A methionine on a helix of the target, an EthD domain-containing protein from Pleosporales, offered its flexible, nonpolar side chain to an 89-residue minibinder. Elsewhere in the site lay aromatic rings, charged helical residues and a stretch of strand. All structures and binding changes described here were predicted by a computational model, and none was observed in an experiment.

Target sequence: MSTLSKITFTSTVLYKRTPDLKFDLDYYLAHHIPLCLRLWKPRGVLDCRVVEAAPDQEYAYICTMMWGDESEFKTAFAQEDEIKEIMGDVGNYTNGKPITVAGRVVTG

Starting binder sequence: NSEELREGETEYERLKRLVREQLEFSYSFLLGSDAEVLEEVIEEFFRNLEDPEFRRKTEEAGVSSEEFLSDFFEVLRRVERRRERRRRQ

Co-folded model of the target and the binder:
């Protein structure tokens, strides 16, 4: 219960479903997500959820990082060396170019 | 397959296409949403590609490399400083 009450900001990455999308979910879960959590848990990430969307949905995969607050998120994304490591790993699991949506949690 | 040369496309046109796509992704990843900033970043990167040494570096490293991302961050910082100076004038 305490983890949910501490989450005030989320960042969500969405991978568009295209006919040519390649997405190695095993690598993503075994390597990419652990990389993100290793770098971001010390900076205030509290939880991560990965969704494999239903086949008829516009987005195929969705990842939401749940942060303690927006300032922690902004500090994490300001760490150029860490961001380069994370972004540099994207080509190892997908040819997709995800979009990012982030914002303040407005519910209770 | 998106990295393959397209019909009617020169190798340099292919490089610029890959660079633009990667810059769009990188800016979006950082939650950049200012289309004018993105276009200025793309324009400056394209000007840099006119230098044969920079073009070779970009080709050798690839657009997904950490070196490319470092170049992106440097160009973005330059664009933002230039725009900040303009607002103060």

The starting binder met the target with two segments. From its first helix, F25 lay against target K97 and P98, and F29 against target F77 and the methionine, M87. In the following loop, L31 rested on target F73, T100 and A102. From the fourth helix, E66 touched target K84, L69 covered K84 and M87, and S70 made a hydrogen bond to K84. The binder's own F73 lay across target E80, I83 and K84, and its R77 formed a salt bridge with E80.

The first step was S26→A/S64→G. Binder S26, in the first helix, had grazed target M87, while S64, in a loop, had grazed target G88. Computed binding went up, and the pair entered the running best. Both new residues lightly touched M87, and binder F73 now reached it too. Alanine may have favored the helix and suited its nonpolar neighbor, or glycine may have eased the loop; their contributions were not separated.

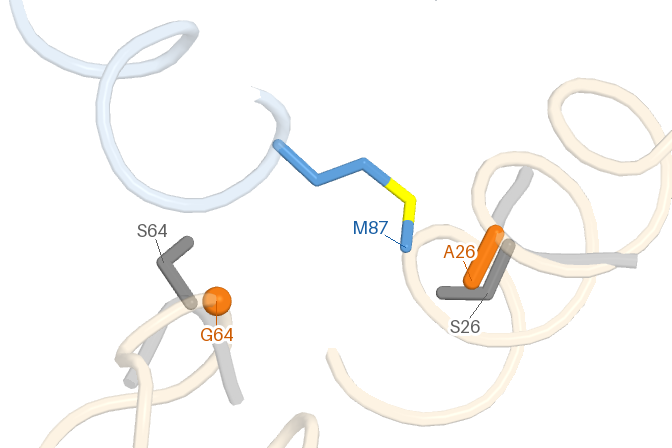
S26→A/S64→G near target M87, with old side chains in gray, new ones in orange and the target in blue. Here and below, any dashes link polar atoms that lie close in one sampled model; only those that persist from model to model count as bonds in the text.

Next came Q22→T/S28→N, both in the first helix. Q22 had no lasting partner, and S28 only brushed target P98 and T100. The pair was predicted to be beneficial and was kept. T22 came just within reach of target K97, while N28 settled against I99 and hydrogen-bonded to the backbone of T100. The longer amide side chain plausibly reached a strand backbone that serine could not, though T22 may also have contributed.

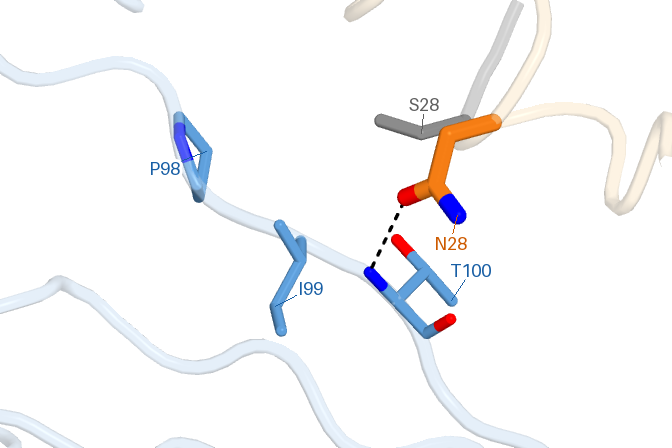
S28→N beside target P98, I99 and T100.

In L30→F/E66→G, a leucine that skimmed target F77 and I83 became aromatic, and the glutamate lying against target K84 lost its side chain. Computed binding went down steeply, and the running best stood. The model could not place this binder reliably, so no new contacts could be read. Glycine may have loosened the fourth helix, or the ring may have fitted poorly.

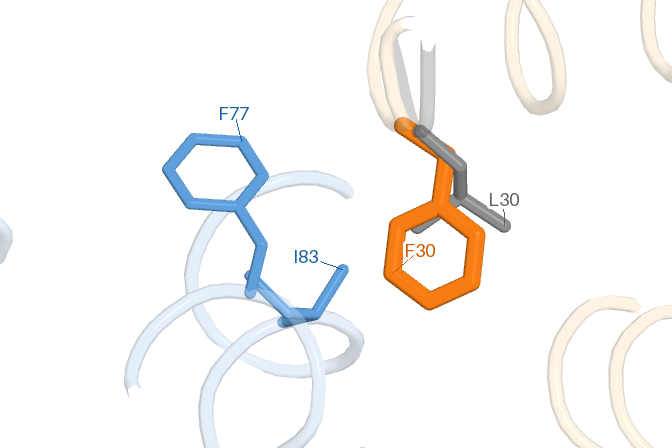
L30→F shown with target F77 and I83.

L31→N/F73→G altered the binder's loop leucine, seated on target F73, T100 and A102, and its ring spanning target E80, I83, K84 and M87. The variant was far inferior by the score. No dependable arrangement of the complex emerged, probably because two substantial nonpolar contacts had been removed at once.

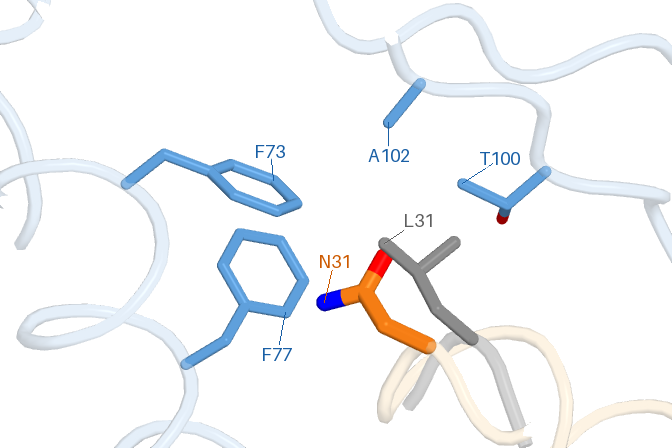
L31→N shown with target F73, F77, T100 and A102.

Before the step F29→L/E66→Q, binder F29 lay against target F77, I83 and M87, and E66 against K84. The pair was predicted to be deleterious. L29 retained only M87, Q66 still met K84, and binder F73 lost its contact with M87. The likelier cause was that leucine could not span the patch covered by the ring, although neither mutation was tested alone.

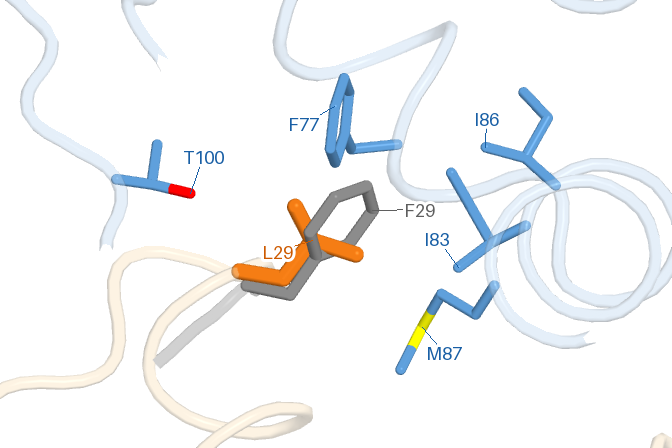
F29→L among target F77, I83, I86, M87 and T100.

A26→L/L30→K changed two binder residues with only light contacts, A26 to target M87 and L30 to target F77 and I83. The result was expected to be a much weaker binder. L26 pressed against M87 while binder F73 lost it, and K30 merely skirted target F77 and A78. The larger leucine may have crowded the methionine, or lysine's charge may have been costly beside a nonpolar surface.

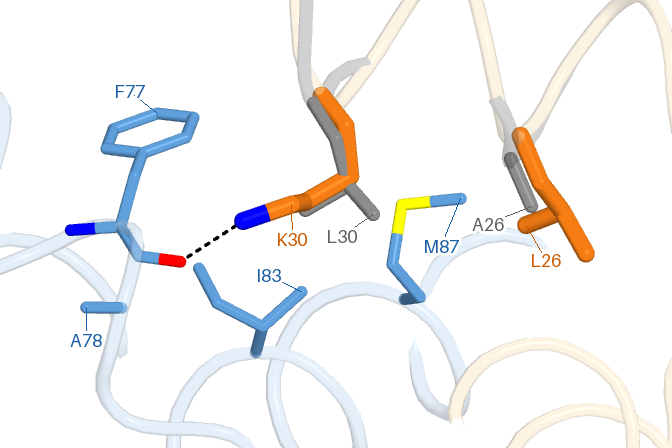
A26→L/L30→K near target F77, A78, I83 and M87.

N1→V/L31→F replaced the binder's first residue, which brushed target D20, and the leucine on target F73, T100 and A102. Computed binding fell sharply. Neither new residue held a steady contact. Binder F29 moved from target F77 and I83 to V13 and P98, and N28 now bonded to T100 through its own backbone. This rearrangement suggested that the ring did not fit the leucine's place and had shifted the neighboring helix.

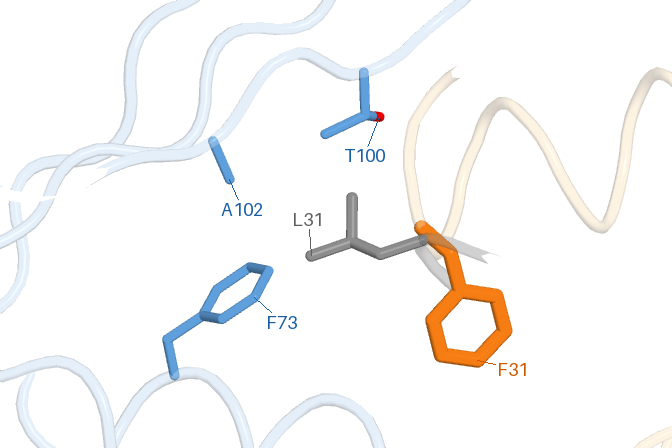
L31→F with target F73, T100 and A102.

The single mutation T22→N exchanged a residue at the fringe of target K97. It was predicted to be neutral, and threonine stayed. Asparagine made the same glancing contact, as might be expected of two small polar residues at the rim of an interface.

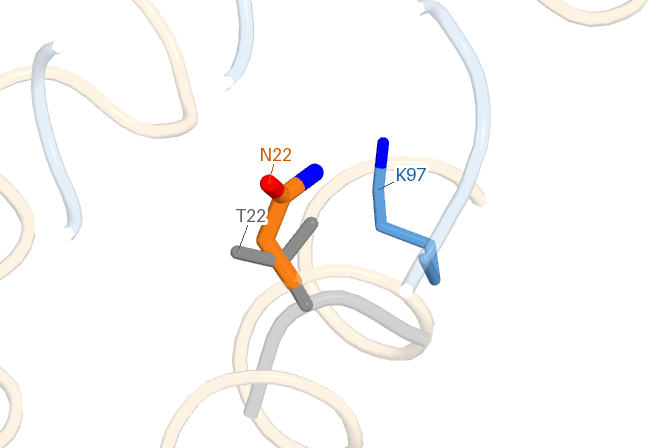
T22→N next to target K97.

L31→Y changed only the loop leucine that rested on target F73, T100 and A102. This mutation was predicted to be strongly deleterious. Tyrosine kept just a trace of contact with T100, while binder F25 lost target K97 and binder F73 lost M87. Here the effect belonged to position 31 alone. The site apparently accommodated a branched aliphatic side chain much better than a long, flat ring.

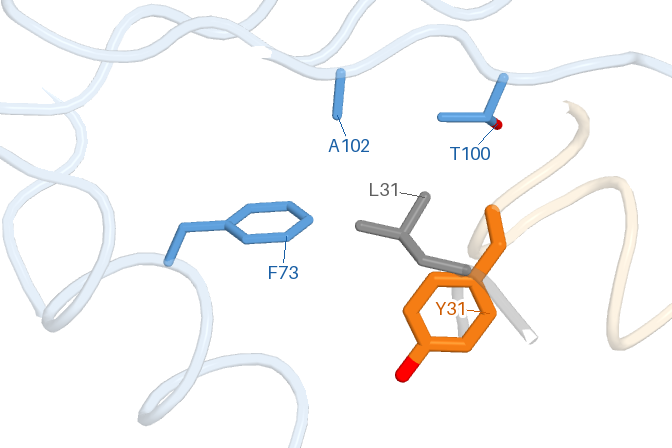
L31→Y with target F73, T100 and A102.

A26→S/G64→S restored the two original serines, replacing residues that lightly touched target M87 and, in the case of G64, G88. The variant was far inferior to the running best by the score. S26 still grazed M87, S64 had no stable partner, and binder F73 withdrew from M87. This mirrored the first step and suggested that one or both small residues acted indirectly, by influencing how the binder sat.

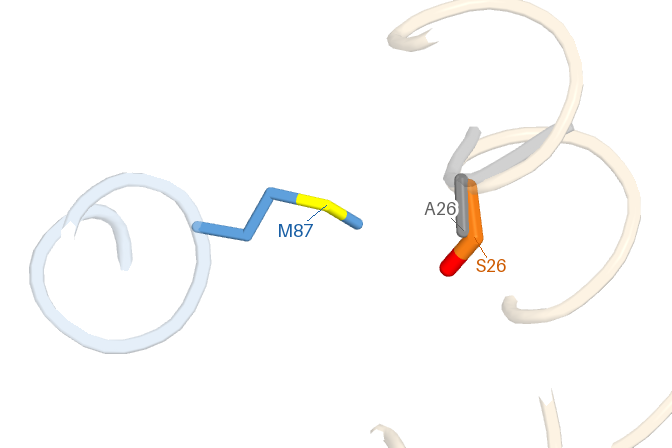
A26→S beside target M87.

In F25→I/E66→R, the outgoing ring had covered target M87, K97 and P98, and the glutamate had touched K84. Computed binding was about unchanged, and the pair was not adopted. I25 kept K97 and P98, and R66 lay against target E85. Binder F29 gained target W40, L30 gained M87 as binder F73 lost it, and N28 shifted from I99 to T100. Gains and losses appeared to cancel.

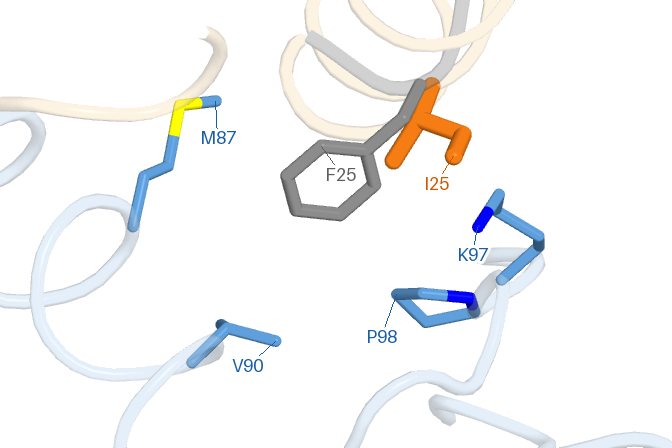
F25→I among target M87, V90, K97 and P98.

N1→D/L30→Y involved two marginal contacts, those of N1 with target D20 and of L30 with target F77 and I83. A much weaker binder was expected from this pair. D1 remained at the edge of D20, and Y30 grazed only F77. Repulsion between the aspartates or an awkward fit of tyrosine was possible, but the contacts did not explain so large a loss.

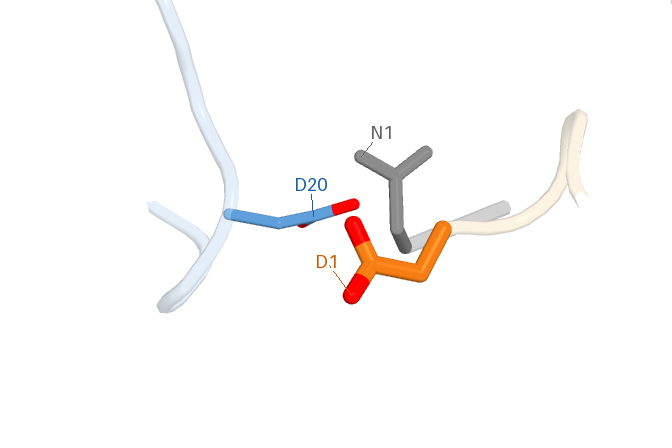
N1→D near target D20.

F25→L/F73→G removed two binder rings, one lying on target M87, K97 and P98 and the other on E80, I83, K84 and M87. Computed binding went far down, and the binder's position became uncertain. Since isoleucine had been tolerated at position 25 in another pair, suspicion fell mainly on the glycine, which offered no side chain and tends to destabilize helices.

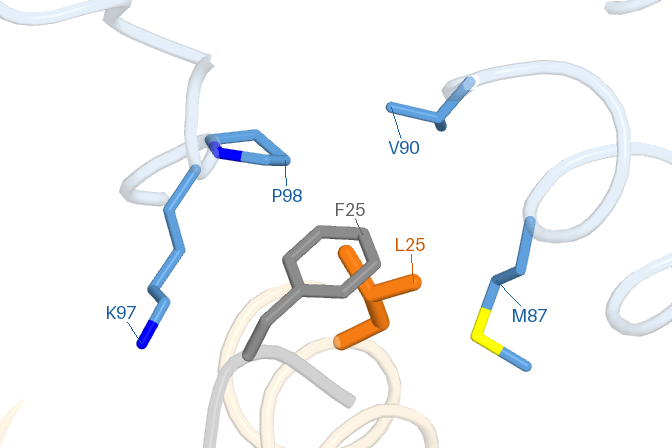
F25→L shown with target M87, V90, K97 and P98.

L69→F enlarged a fourth-helix residue that rested on target K84 and M87. The variant was superior by the score and became the running best. F69 preserved both contacts and extended to target G88. A glycine leaves an open patch on the surface of a helix, and the broader ring probably covered it while staying against the methionine.

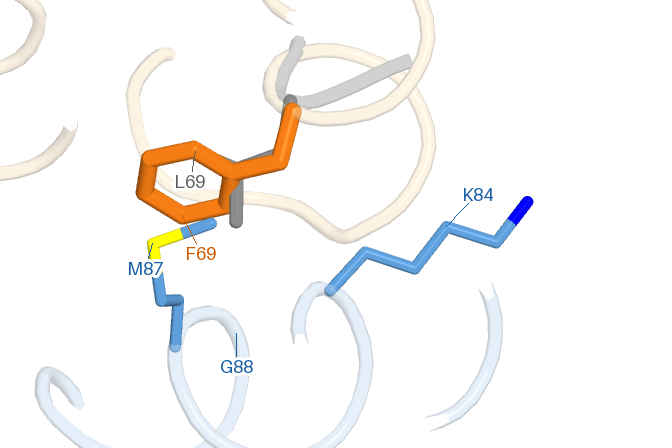
L69→F against target K84, M87 and G88.

T22→N was then tried in this new background, where threonine still just reached target K97. Computed binding again hardly moved, and T22 was retained. N22 touched K97 as faintly, while binder L30 gained target M87 and S70 lost its hydrogen bond to K84. The choice between these two polar residues seemed to matter little.

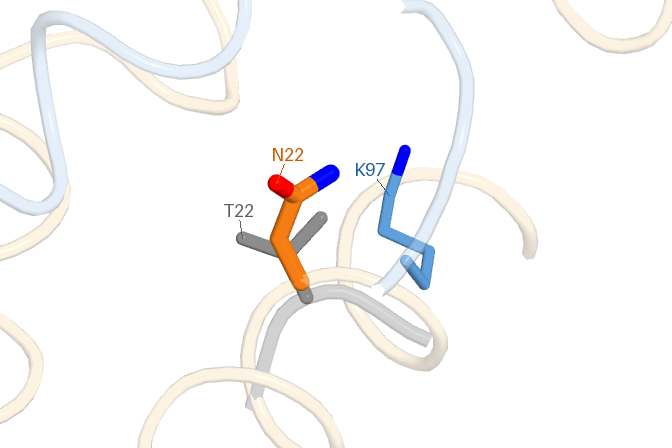
T22→N near target K97 in the binder carrying F69.

E66→K/F73→H reversed the charge of a binder residue lying against target K84 and E85, and replaced the ring across E80, I83, K84 and M87. The pair was predicted to be highly deleterious, and the model found no trustworthy placement. Arginine at position 66 had been tolerated earlier, so the smaller, more polar histidine was the likelier cause, though lysine near K84 could have added to it.

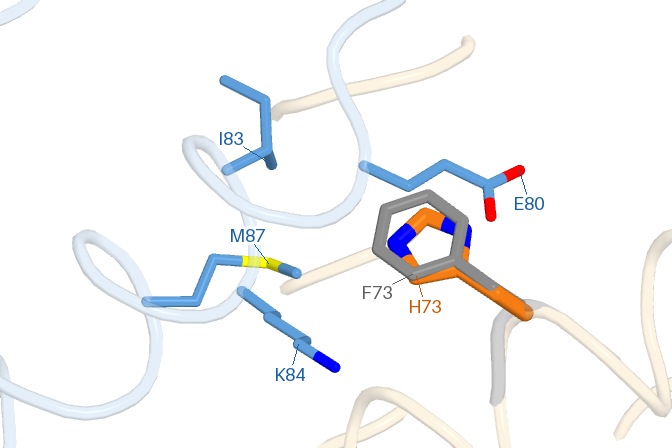
F73→H with target E80, I83, K84 and M87, the variant overlaid on the earlier design's pose.

With L30→W/R77→H, the binder exchanged the leucine that skimmed target F77 and I83 and the arginine that formed a salt bridge with E80. The step was predicted to be neutral and was not carried forward. Both new rings lay against E80, H77 also hydrogen-bonded to it, and binder L31 lost target A102. The new contacts may have compensated for the salt bridge. Bulk alone evidently could not account for the earlier losses involving position 30.

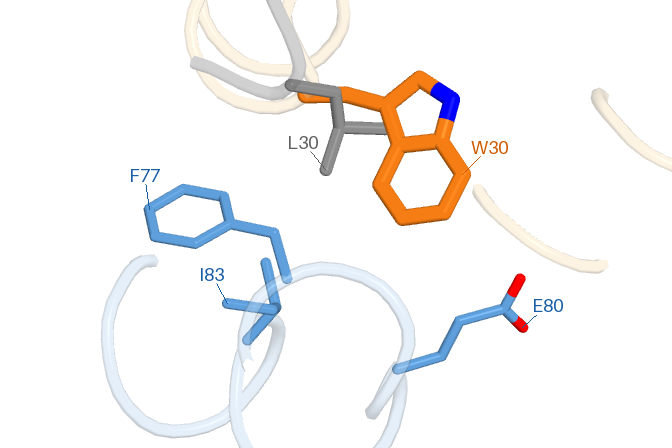
L30→W near target F77, E80 and I83.

N28→L/L30→Y replaced the asparagine that met target I99 and the T100 backbone, together with the leucine near F77 and I83. Computed binding dropped a long way. L28 only brushed T100, Y30 made faint contacts with target F77, A78, E80 and I83, and binder F29 lost F77. Leucine's side chain could not supply the hydrogen bond, but Y30 had appeared in another large loss, so either mutation might have been responsible.

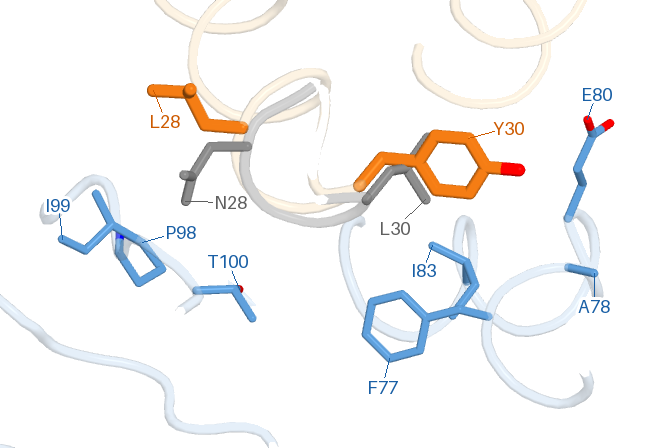
N28→L/L30→Y with target F77, A78, E80, I83, P98, I99 and T100.

N1→S/F73→Y changed the terminal residue near target D20 and added a hydroxyl to the binder ring on E80, I83, K84 and M87. The variant was about equal by the score and was set aside. Y73 kept E80 and K84, S1 brushed target D20 and N95, and binder S2 made a backbone hydrogen bond to D20. Binder N28 lost I99 and L31 lost T100. Retaining a six-membered ring probably preserved enough of the fit.

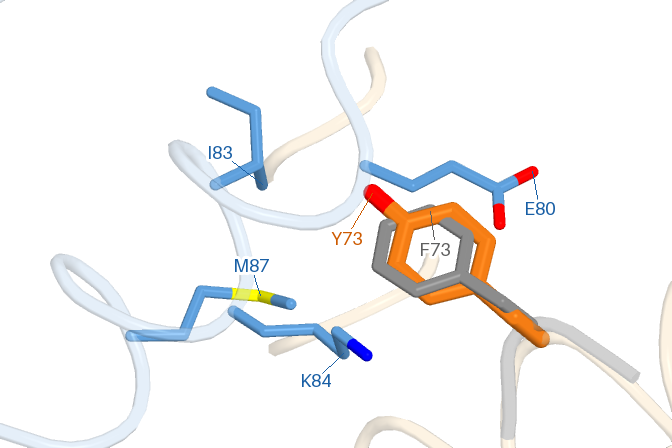
F73→Y against target E80, I83, K84 and M87.

The best design overall carried Q22→T/S26→A/S28→N/S64→G/L69→F. It was expected to be a far stronger binder than the starting design, and its interface was predicted with confidence.

Final binder sequence: NSEELREGETEYERLKRLVRETLEFAYNFLLGSDAEVLEEVIEEFFRNLEDPEFRRKTEEAGVGSEEFFSDFFEVLRRVERRRERRRRQ

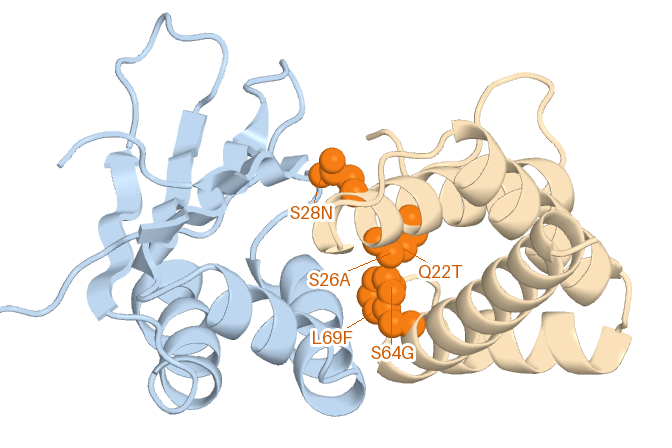
The whole final complex, with the target in pale blue, the binder in pale orange and side chains that differ from the start as orange spheres.

The predictions favored a binder that surrounded target M87 with nonpolar side chains: F25, A26 and F29 from the first helix, and F69 and F73 from the fourth. Binder F29 also covered target F77, I83 and I86, while F69, the only gain traced to a single mutation, reached G88. Position 31 called for leucine against target F73, T100 and A102. Alanine at 26 with glycine at 64 was preferred to two serines, and asparagine at 28, introduced with T22, supplied a hydrogen bond to the target's strand. Polar E66, S70 and R77 met the target's charged E80, K84 and E85.

There appeared to be some latitude at binder position 22 and, within the pairs tested, for I25, R66, W30, H77, S1 and Y73. The predictions argued most directly against an aromatic residue at 31. With the uncertainty that attends paired mutations, they also disfavored glycine or histidine at binder 73, glycine or lysine at 66, asparagine at 31, leucine at 26, 28 or 29, and lysine, phenylalanine or tyrosine at 30.